User: The target is a bacterial 4Fe-4S ferredoxin-type domain-containing protein.

Target sequence: MPQDLSEHKIPVVDMGDCTRCESCIEVCLSVFSLNPETGWVEVADMEAYPVSKVEEAMVLCPGKCISWEER

Starting minibinder: SMMIVRELRRMIDRPRPNMNHVYNRTKNYLKKQGISKKDIKEIERSFVDAHDKAGKDKDKQRKELYKVLDKFMRIIN

A model of the two together, with the target as the first chain:
Amino acid sequence: MPQDLSEHKIPVVDMGDCTRCESCIEVCLSVFSLNPETGWVEVADMEAYPVSKVEEAMVLCPGKCISWEER
Amino acid sequence: SMMIVRELRRMIDRPRPNMNHVYNRTKNYLKKQGISKKDIKEIERSFVDAHDKAGKDKDKQRKELYKVLDKFMRIIN
């Protein structure tokens, strides 16, 4: 299946719901990373985001803390 | 640089501000402007502190985000 990229929306992480499990990072390394100084999951600055991979991370997130926002 | 401040203010003034979105936009702007790592880390910590203080209360989030915006403005002045 071809990569579905979106330039219209940005993934955001609600750190209040985050369990720090790091599954989003494991499935979507290009987008999510851990900032060791803050303990926050960060979202990479990309022109377009891989929708299927981000949505996979959303499904796997125990806290349901990942969502889409319009750019 | 006044465009970015207006953009961030609009984002904060939304009925349901998204702190992570404001964080990402702010950090990306500072990195593109070549702001020092020290100042960027200060902003990162300010966002974490704002989140810890406000919790899920959107009015408190907005209040704390304005404090971070003031710090951001000082950095880029």
């Amino acid at each position: 299946m071809p990569q579905d990229l979106s330039e219209h929306k940005i993934p955001v992480v609600d750190m209040g719901d985050c369990t720090r499990c790091e599954s989003c990072i494991e499935v979507c390394l290009s987008v999510f990373s851990l900032n060791p100084e803050t303990g926050w999951v960060e979202v990479a600055d990309m022109e377009a985001y891989p929708v299927s991979k981000v949505e996979e991370a959303m499904v796997l997130c125990p806290g349901k803390c990942i969502s889409w926002e319009e750019r | 640089s006044m465009m970015i401040v207006r953009e961030l203010r609009r984002m904060i003034d939304r009925p349901r501000p998204n702190m992570n979105h404001v964080y990402n936009r702010t950090k990306n702007y500072l990195k593109k402007q070549g702001i020092s790592k020290k100042d960027i880390k200060e902003i990162e910590r300010s966002f974490v502190d704002a989140h810890d203080k406000a919790g899920k209360d959107k009015d408190k989030q907005r209040k704390e985000l304005y404090k971070v915006l003031d710090k951001f403005m000082r950095i880029i002045n």

Advisor: All structures and binding effects here are computational predictions, not experimental measurements.

User: What does the binder mutation H21R do?

Advisor: H21, in helix 2, rests against target V12. With arginine, predicted affinity is higher, and this candidate becomes the reference, the design that further mutations build on and are compared with. R21 keeps the V12 contact and adds a salt bridge to target E69 and a hydrogen bond to the E70 backbone, which probably explain the gain.

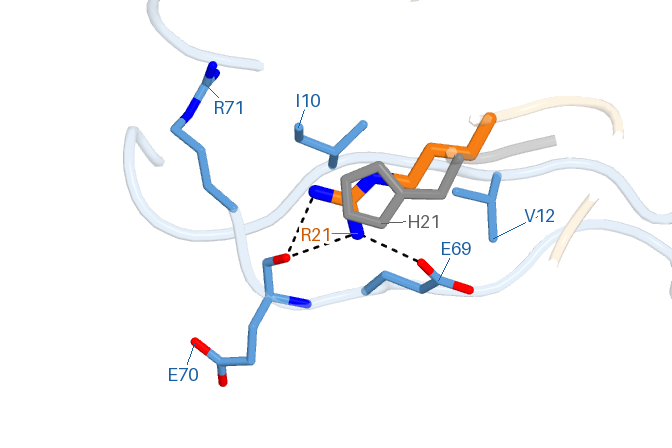
H21R near target V12, E69 and E70, with the old side chain gray, the new one orange and target residues blue. Each close-up shows one of several predicted models, with close polar atoms joined by dashes; the text counts only contacts that most of the models share.

User: What about V48S, in helix 3?

Advisor: V48 sits against target T38 and W40. The modelled interaction gets weaker. Serine only grazes W40, suggesting that a small polar group cannot replace valine's nonpolar packing.

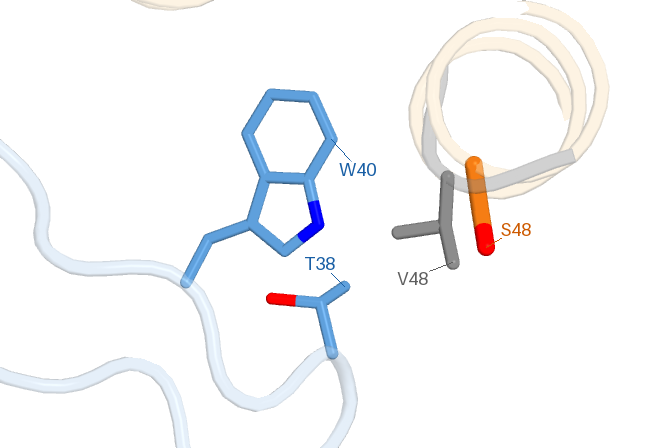
V48S beside target T38 and W40.

User: How does N18R+N20V+Y23F fare?

Advisor: Binder N18 and N20 hydrogen-bond to the target backbone at V13 and V41, respectively, and Y23 to target N35 and E42. Predicted affinity is much lower, and no reliable binding arrangement emerges. Lost hydrogen bonds are a plausible cause, but no single mutation can be blamed.

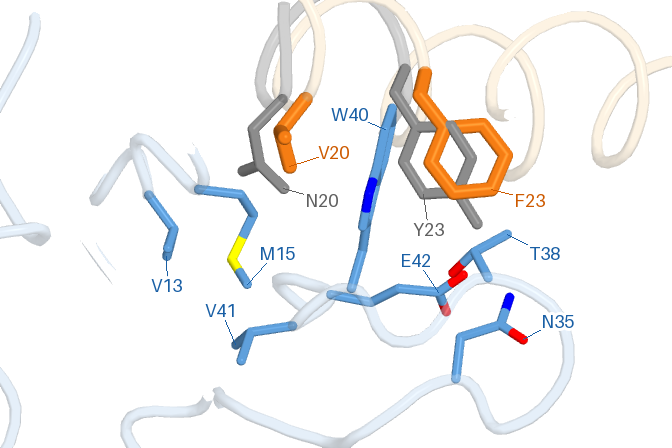
N20V and Y23F among target V13, N35, W40, V41 and E42.

User: And R14F+K27Q+E44L?

Advisor: R14 brushes target E69, K27 forms a salt bridge with target E42, and E44 hydrogen-bonds to target N35. The modelled interaction gets far weaker, leaving the binder's placement uncertain. Removing two positive charges may be costly against this acidic surface.

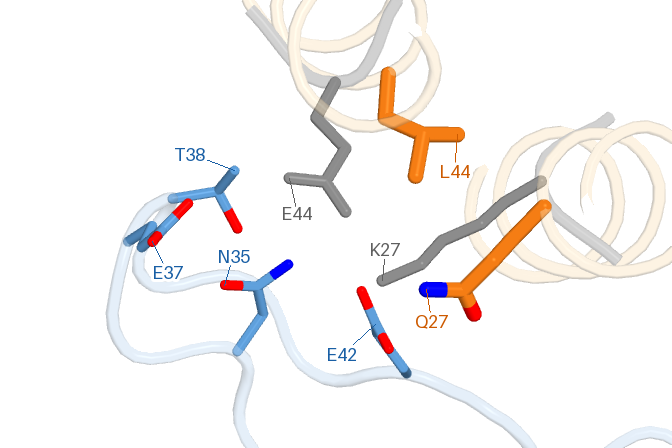
E44L and K27Q, laid onto the earlier design's pose, near target N35, E37 and E42.

User: What happens with R21L?

Advisor: R21 touches target V12, pairs with E69 and bonds to the E70 backbone. Leucine gives lower predicted affinity. It lies against target I10, V12 and E69 but makes neither polar link, so packing alone seems a poor substitute.

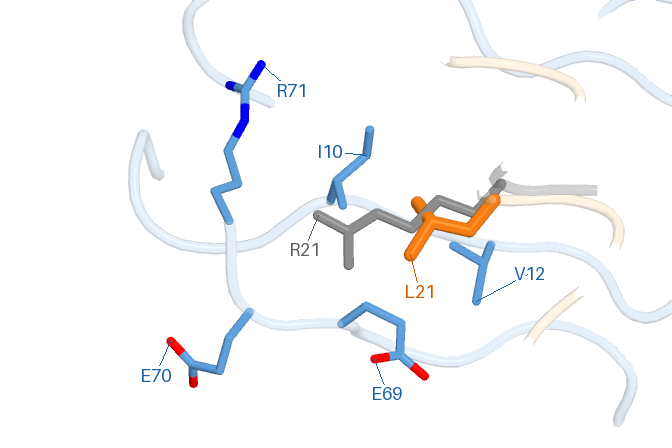
R21L beside target I10, V12, E69 and E70.

User: What does N20I do?

Advisor: N20 contacts target V13 and hydrogen-bonds to the V41 backbone. Predicted affinity is far lower, with no dependable model of the complex. Isoleucine's branched, nonpolar side chain cannot make that bond, which may be an important anchor.

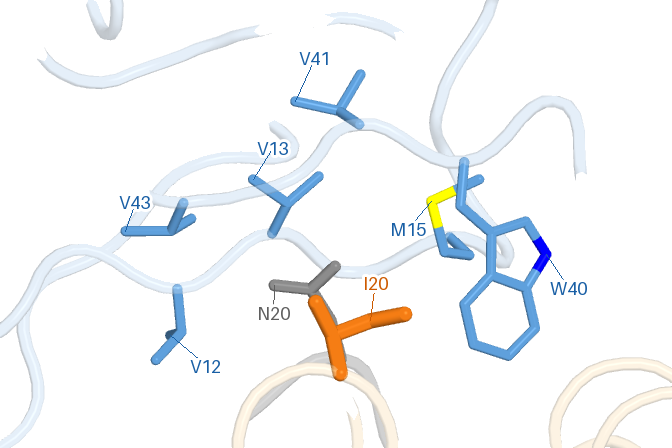
N20I among target V13, M15, W40 and V41.

User: How about F47G+H51N?

Advisor: Both binder residues lie against target W40, and H51 also touches target M15 and bonds to the G16 backbone. This candidate has a weaker modelled interaction. G47 hardly reaches W40, while N51 keeps only the W40 contact. Reduced coverage of this patch could be responsible, as could glycine loosening the helix.

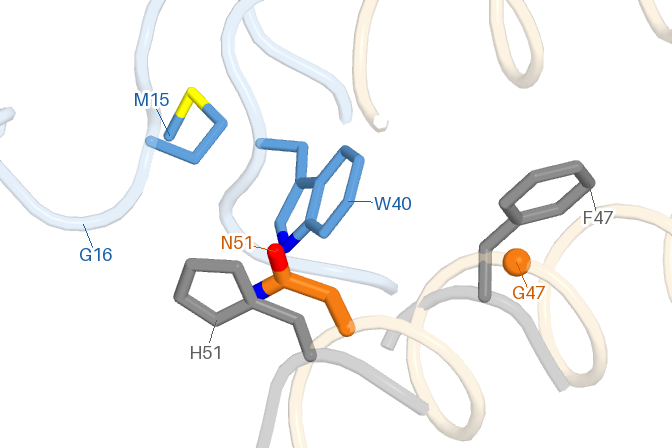
H51N and F47G near target M15, G16 and W40.

User: What comes of N18D+R21G+E44R?

Advisor: N18 bonds to the target's V13 backbone, R21 pairs with its E69, and E44 bonds to its N35. Predicted affinity is much lower, and the new contacts cannot be assigned with confidence. Losing R21 probably contributes, though its effect is not isolated.

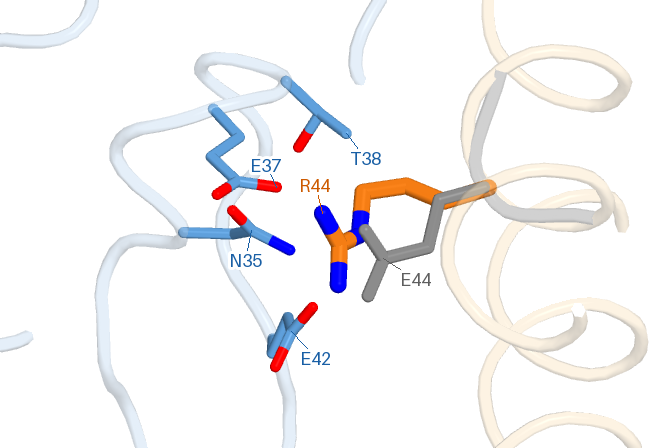
E44R, laid onto the earlier design's pose, near target N35, E37 and E42.

User: And H51R?

Advisor: H51 covers target M15 and W40 and bonds to the G16 backbone. The modelled interaction weakens. Arginine still touches W40 but trades the other contacts for a bond to the target's T38 backbone. It also approaches the target's own R20, where like charges may repel.

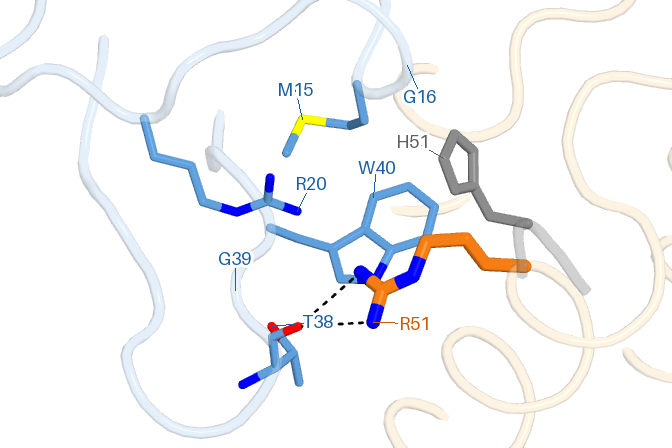
H51R among target M15, G16, R20, T38 and W40.

User: What is the effect of N28R+D70K?

Advisor: N28 touches target D45, while binder D70 has no lasting target contact. Predicted affinity is lower. R28 gains a salt bridge to D45, but binder N24 loses its packing and backbone bond at target V43, and binder N18 its bond to target V13. Those losses may outweigh the new charge pair.

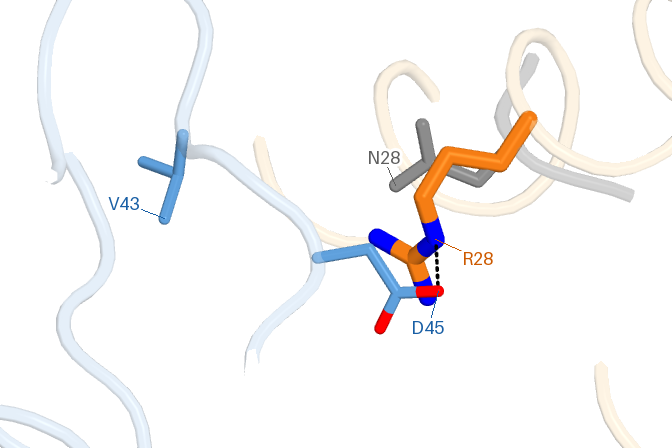
N28R beside target V43 and D45.

User: How does N18V compare?

Advisor: N18, in a loop, rests on target V12 and bonds to the V13 backbone. Valine makes the modelled interaction weaker. It preserves the packing but not the hydrogen bond, so the amide appears to matter.

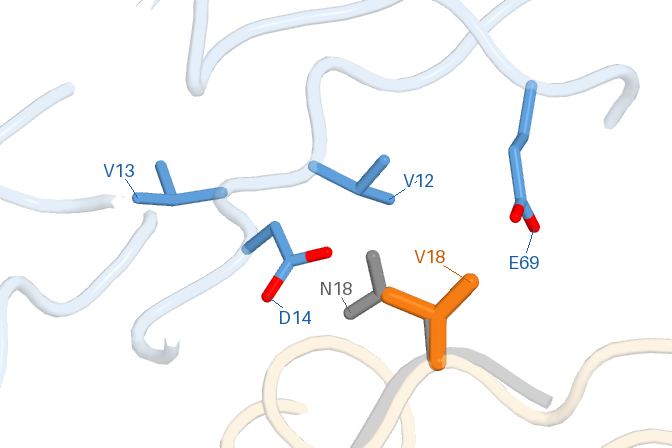
N18V near target V12 and V13.

User: What about M3S+E44D?

Advisor: Binder M3 makes no consistent target contact. E44 bonds to target N35 and touches T38, close to the acidic E37 and E42. Predicted affinity is higher, making this candidate the reference. The shorter D44 keeps the N35 and T38 contacts and is no longer near E37, which may ease repulsion. Contacts also shift at binder N18 and N20, and a contribution from M3S cannot be excluded.

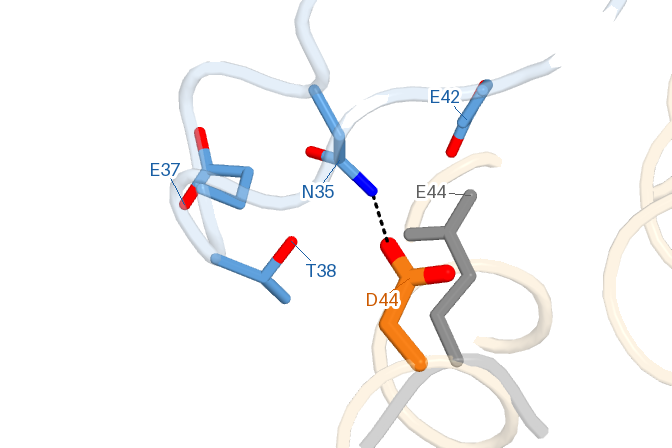
E44D among target N35, E37, T38 and E42.

User: What does R21H do in this background?

Advisor: R21 still engages target V12, E69 and E70. Restoring histidine lowers predicted affinity. H21 touches target I10 and V12 without the salt bridge or backbone bond, again suggesting that arginine's reach and charge are useful.

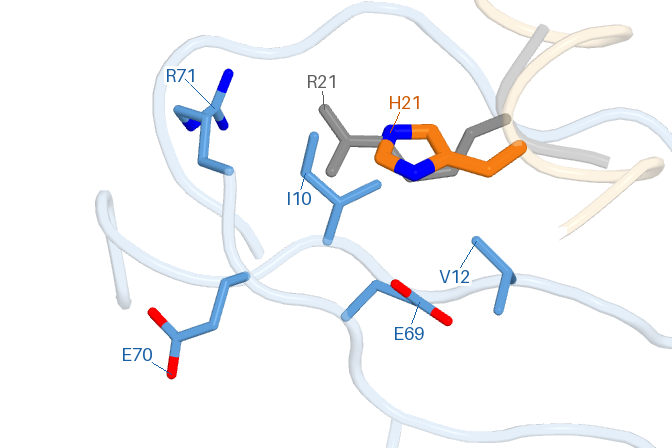
R21H beside target I10, V12, E69 and E70.

User: And N28A+D44M+F47H?

Advisor: N28 touches target D45 and bonds to the V43 backbone, D44 bonds to target N35 near E42, and F47 leans on target W40. The modelled interaction gets much stronger, and this candidate is now the reference.

A28 still touches D45, while M44 only skims target T38 and H47 scarcely meets W40. Elsewhere, binder N20 gains packing against target M15 and W40, and binder N18 regains its bond to target V13. Removing a negative charge near E42 may help, but the mutated residues' own contacts do not explain so large a gain, and none can take the credit alone.

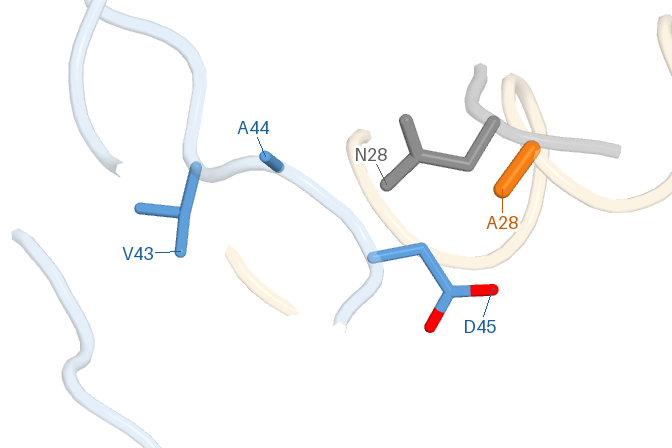
N28A near target V43, A44 and D45.

User: How does R21L+Y23F+R45F fare?

Advisor: R21 pairs with target E69, Y23 hydrogen-bonds to target N35, T38 and E42, and binder R45 bonds to the target's E37 backbone. Predicted affinity is far lower, with no trustworthy placement of the binder. Each mutation removes a polar group used at the interface, the likely cause.

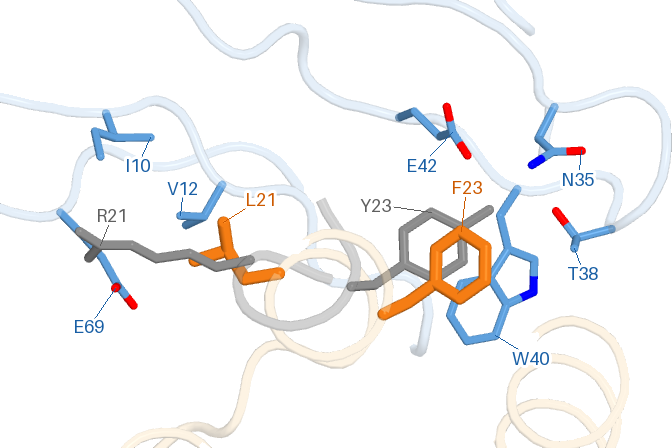
R21L and Y23F among target V12, N35, T38, E42 and E69.

User: What happens with R10H+Y23G+K32E?

Advisor: Of these binder residues, only Y23 steadily contacts the target, at N35, T38, W40 and E42. The modelled interaction becomes much weaker, and the complex is too uncertain to read. Losing tyrosine's ring and hydroxyl is the simplest explanation, although the other mutations may contribute.

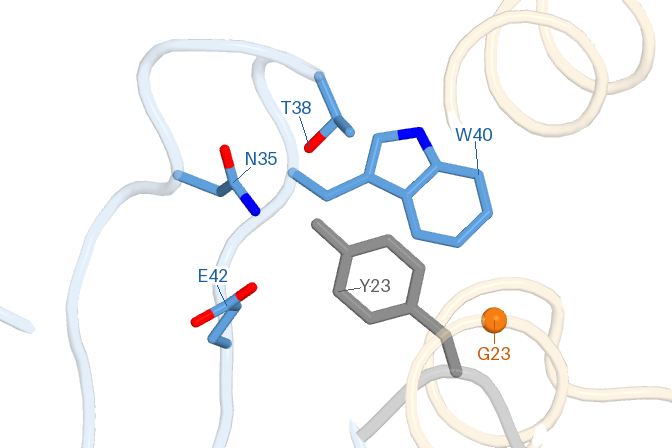
Y23G beside target N35, T38, W40 and E42.

User: What about N20Q+K27R?

Advisor: N20 nestles against target V13, M15 and W40 and bonds to the V41 backbone, while K27 pairs with target E42. For this candidate, predicted affinity is much lower. Yet both replacements keep those contacts, and R27 adds a bond to the target's V43 backbone. Binder R25 loses its salt bridge to target D45, but the contacts do not clearly account for the size of the drop.

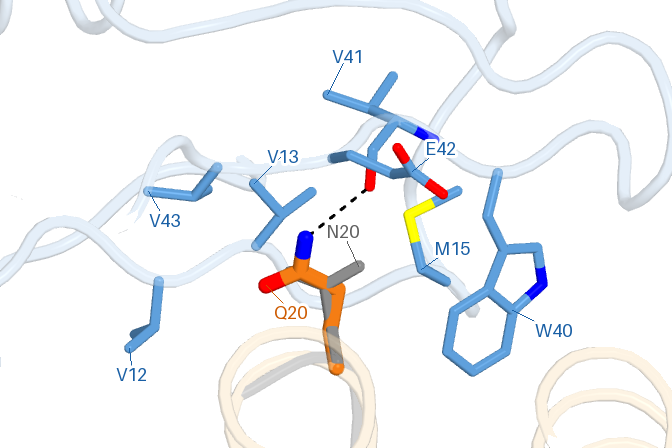
N20Q among target V13, M15, W40 and V41.

User: And R21Q+M44T+V48H?

Advisor: R21 engages target V12, E69 and E70, M44 lightly touches target T38, and V48 covers T38 and W40. The modelled interaction is far weaker, and no convincing bound arrangement appears. Losing arginine's charge and valine's compact packing would fit the earlier single mutations.

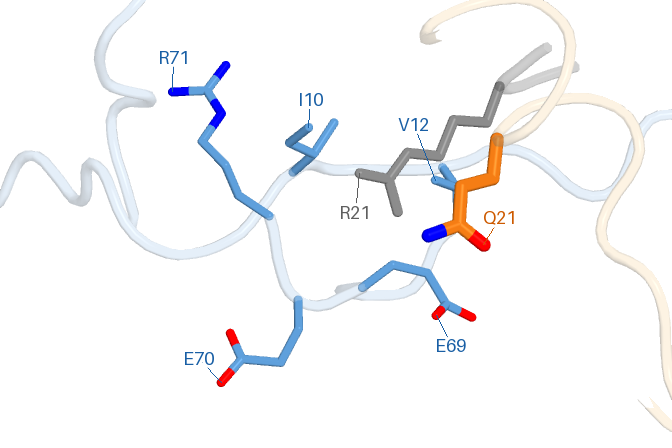
R21Q near target V12, E69 and E70.

User: What does R14Y+N20Y do?

Advisor: R14 forms a salt bridge with target E69, and N20 contacts target V13, M15, W40 and V41. Predicted affinity is much lower. Y14 has no stable contact, whereas Y20 keeps the backbone bond and spreads onto target V12 and V43. Binder N18 loses its hold on target V12 and V13, and binder Y23 its packing on target T38. The bulky ring may displace its neighbors, and the missing salt bridge may add to the cost.

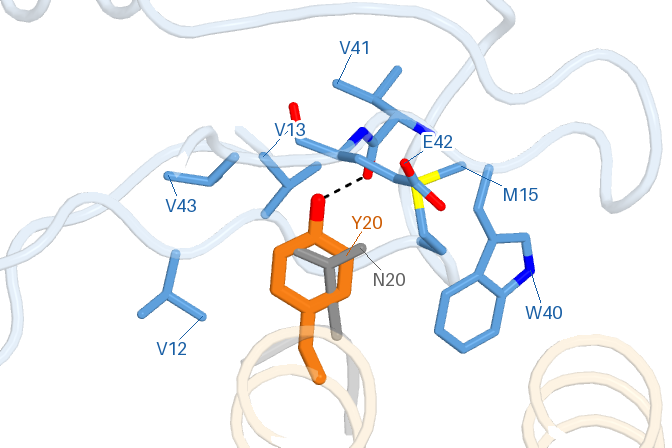
N20Y among target V12, V13, M15, W40, V41 and V43.

User: Which design is best overall, and what does this target want from a binder?

Advisor: The best carries M3S+H21R+N28A+E44M+F47H. Its predicted affinity is much higher than the starting design's, and its interface is modelled with confidence.

Final sequence: SMSIVRELRRMIDRPRPNMNRVYNRTKAYLKKQGISKKDIKEIMRSHVDAHDKAGKDKDKQRKELYKVLDKFMRIIN

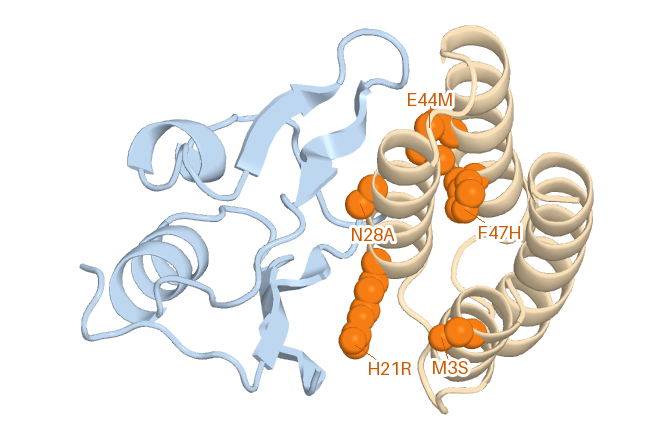
The whole final complex, with the target pale blue, the binder pale orange and side chains that differ from the start as orange spheres.

The predictions favor a binder that hydrogen-bonds to the target's strands, covers its W40 and meets its acidic residues with positive charge. Binder helix 2 and the preceding loop carry much of the interface. Asparagines at 18 and 20 bond to the target backbone, and arginine at 21 reaches target E69 and E70. Tyrosine at 23 links target N35, T38 and E42, though its importance is inferred only from combined mutations. In helix 3, nonpolar V48 and histidine at 51 suit the W40 patch.

Around this core, binder R14, R25, K27, K41 and K56 pair with target E69, D45, E42, E37 and D17, respectively. Binder A28, M44 and H47 are favored as a set.

The predictions argue against replacing the hydrogen-bonding residues at binder positions 18, 20 and 21 with nonpolar ones, putting serine at 48 or arginine at 51, and probably against enlarging residue 20. An added salt bridge or broader packing does not ensure higher predicted affinity when neighboring contacts are lost.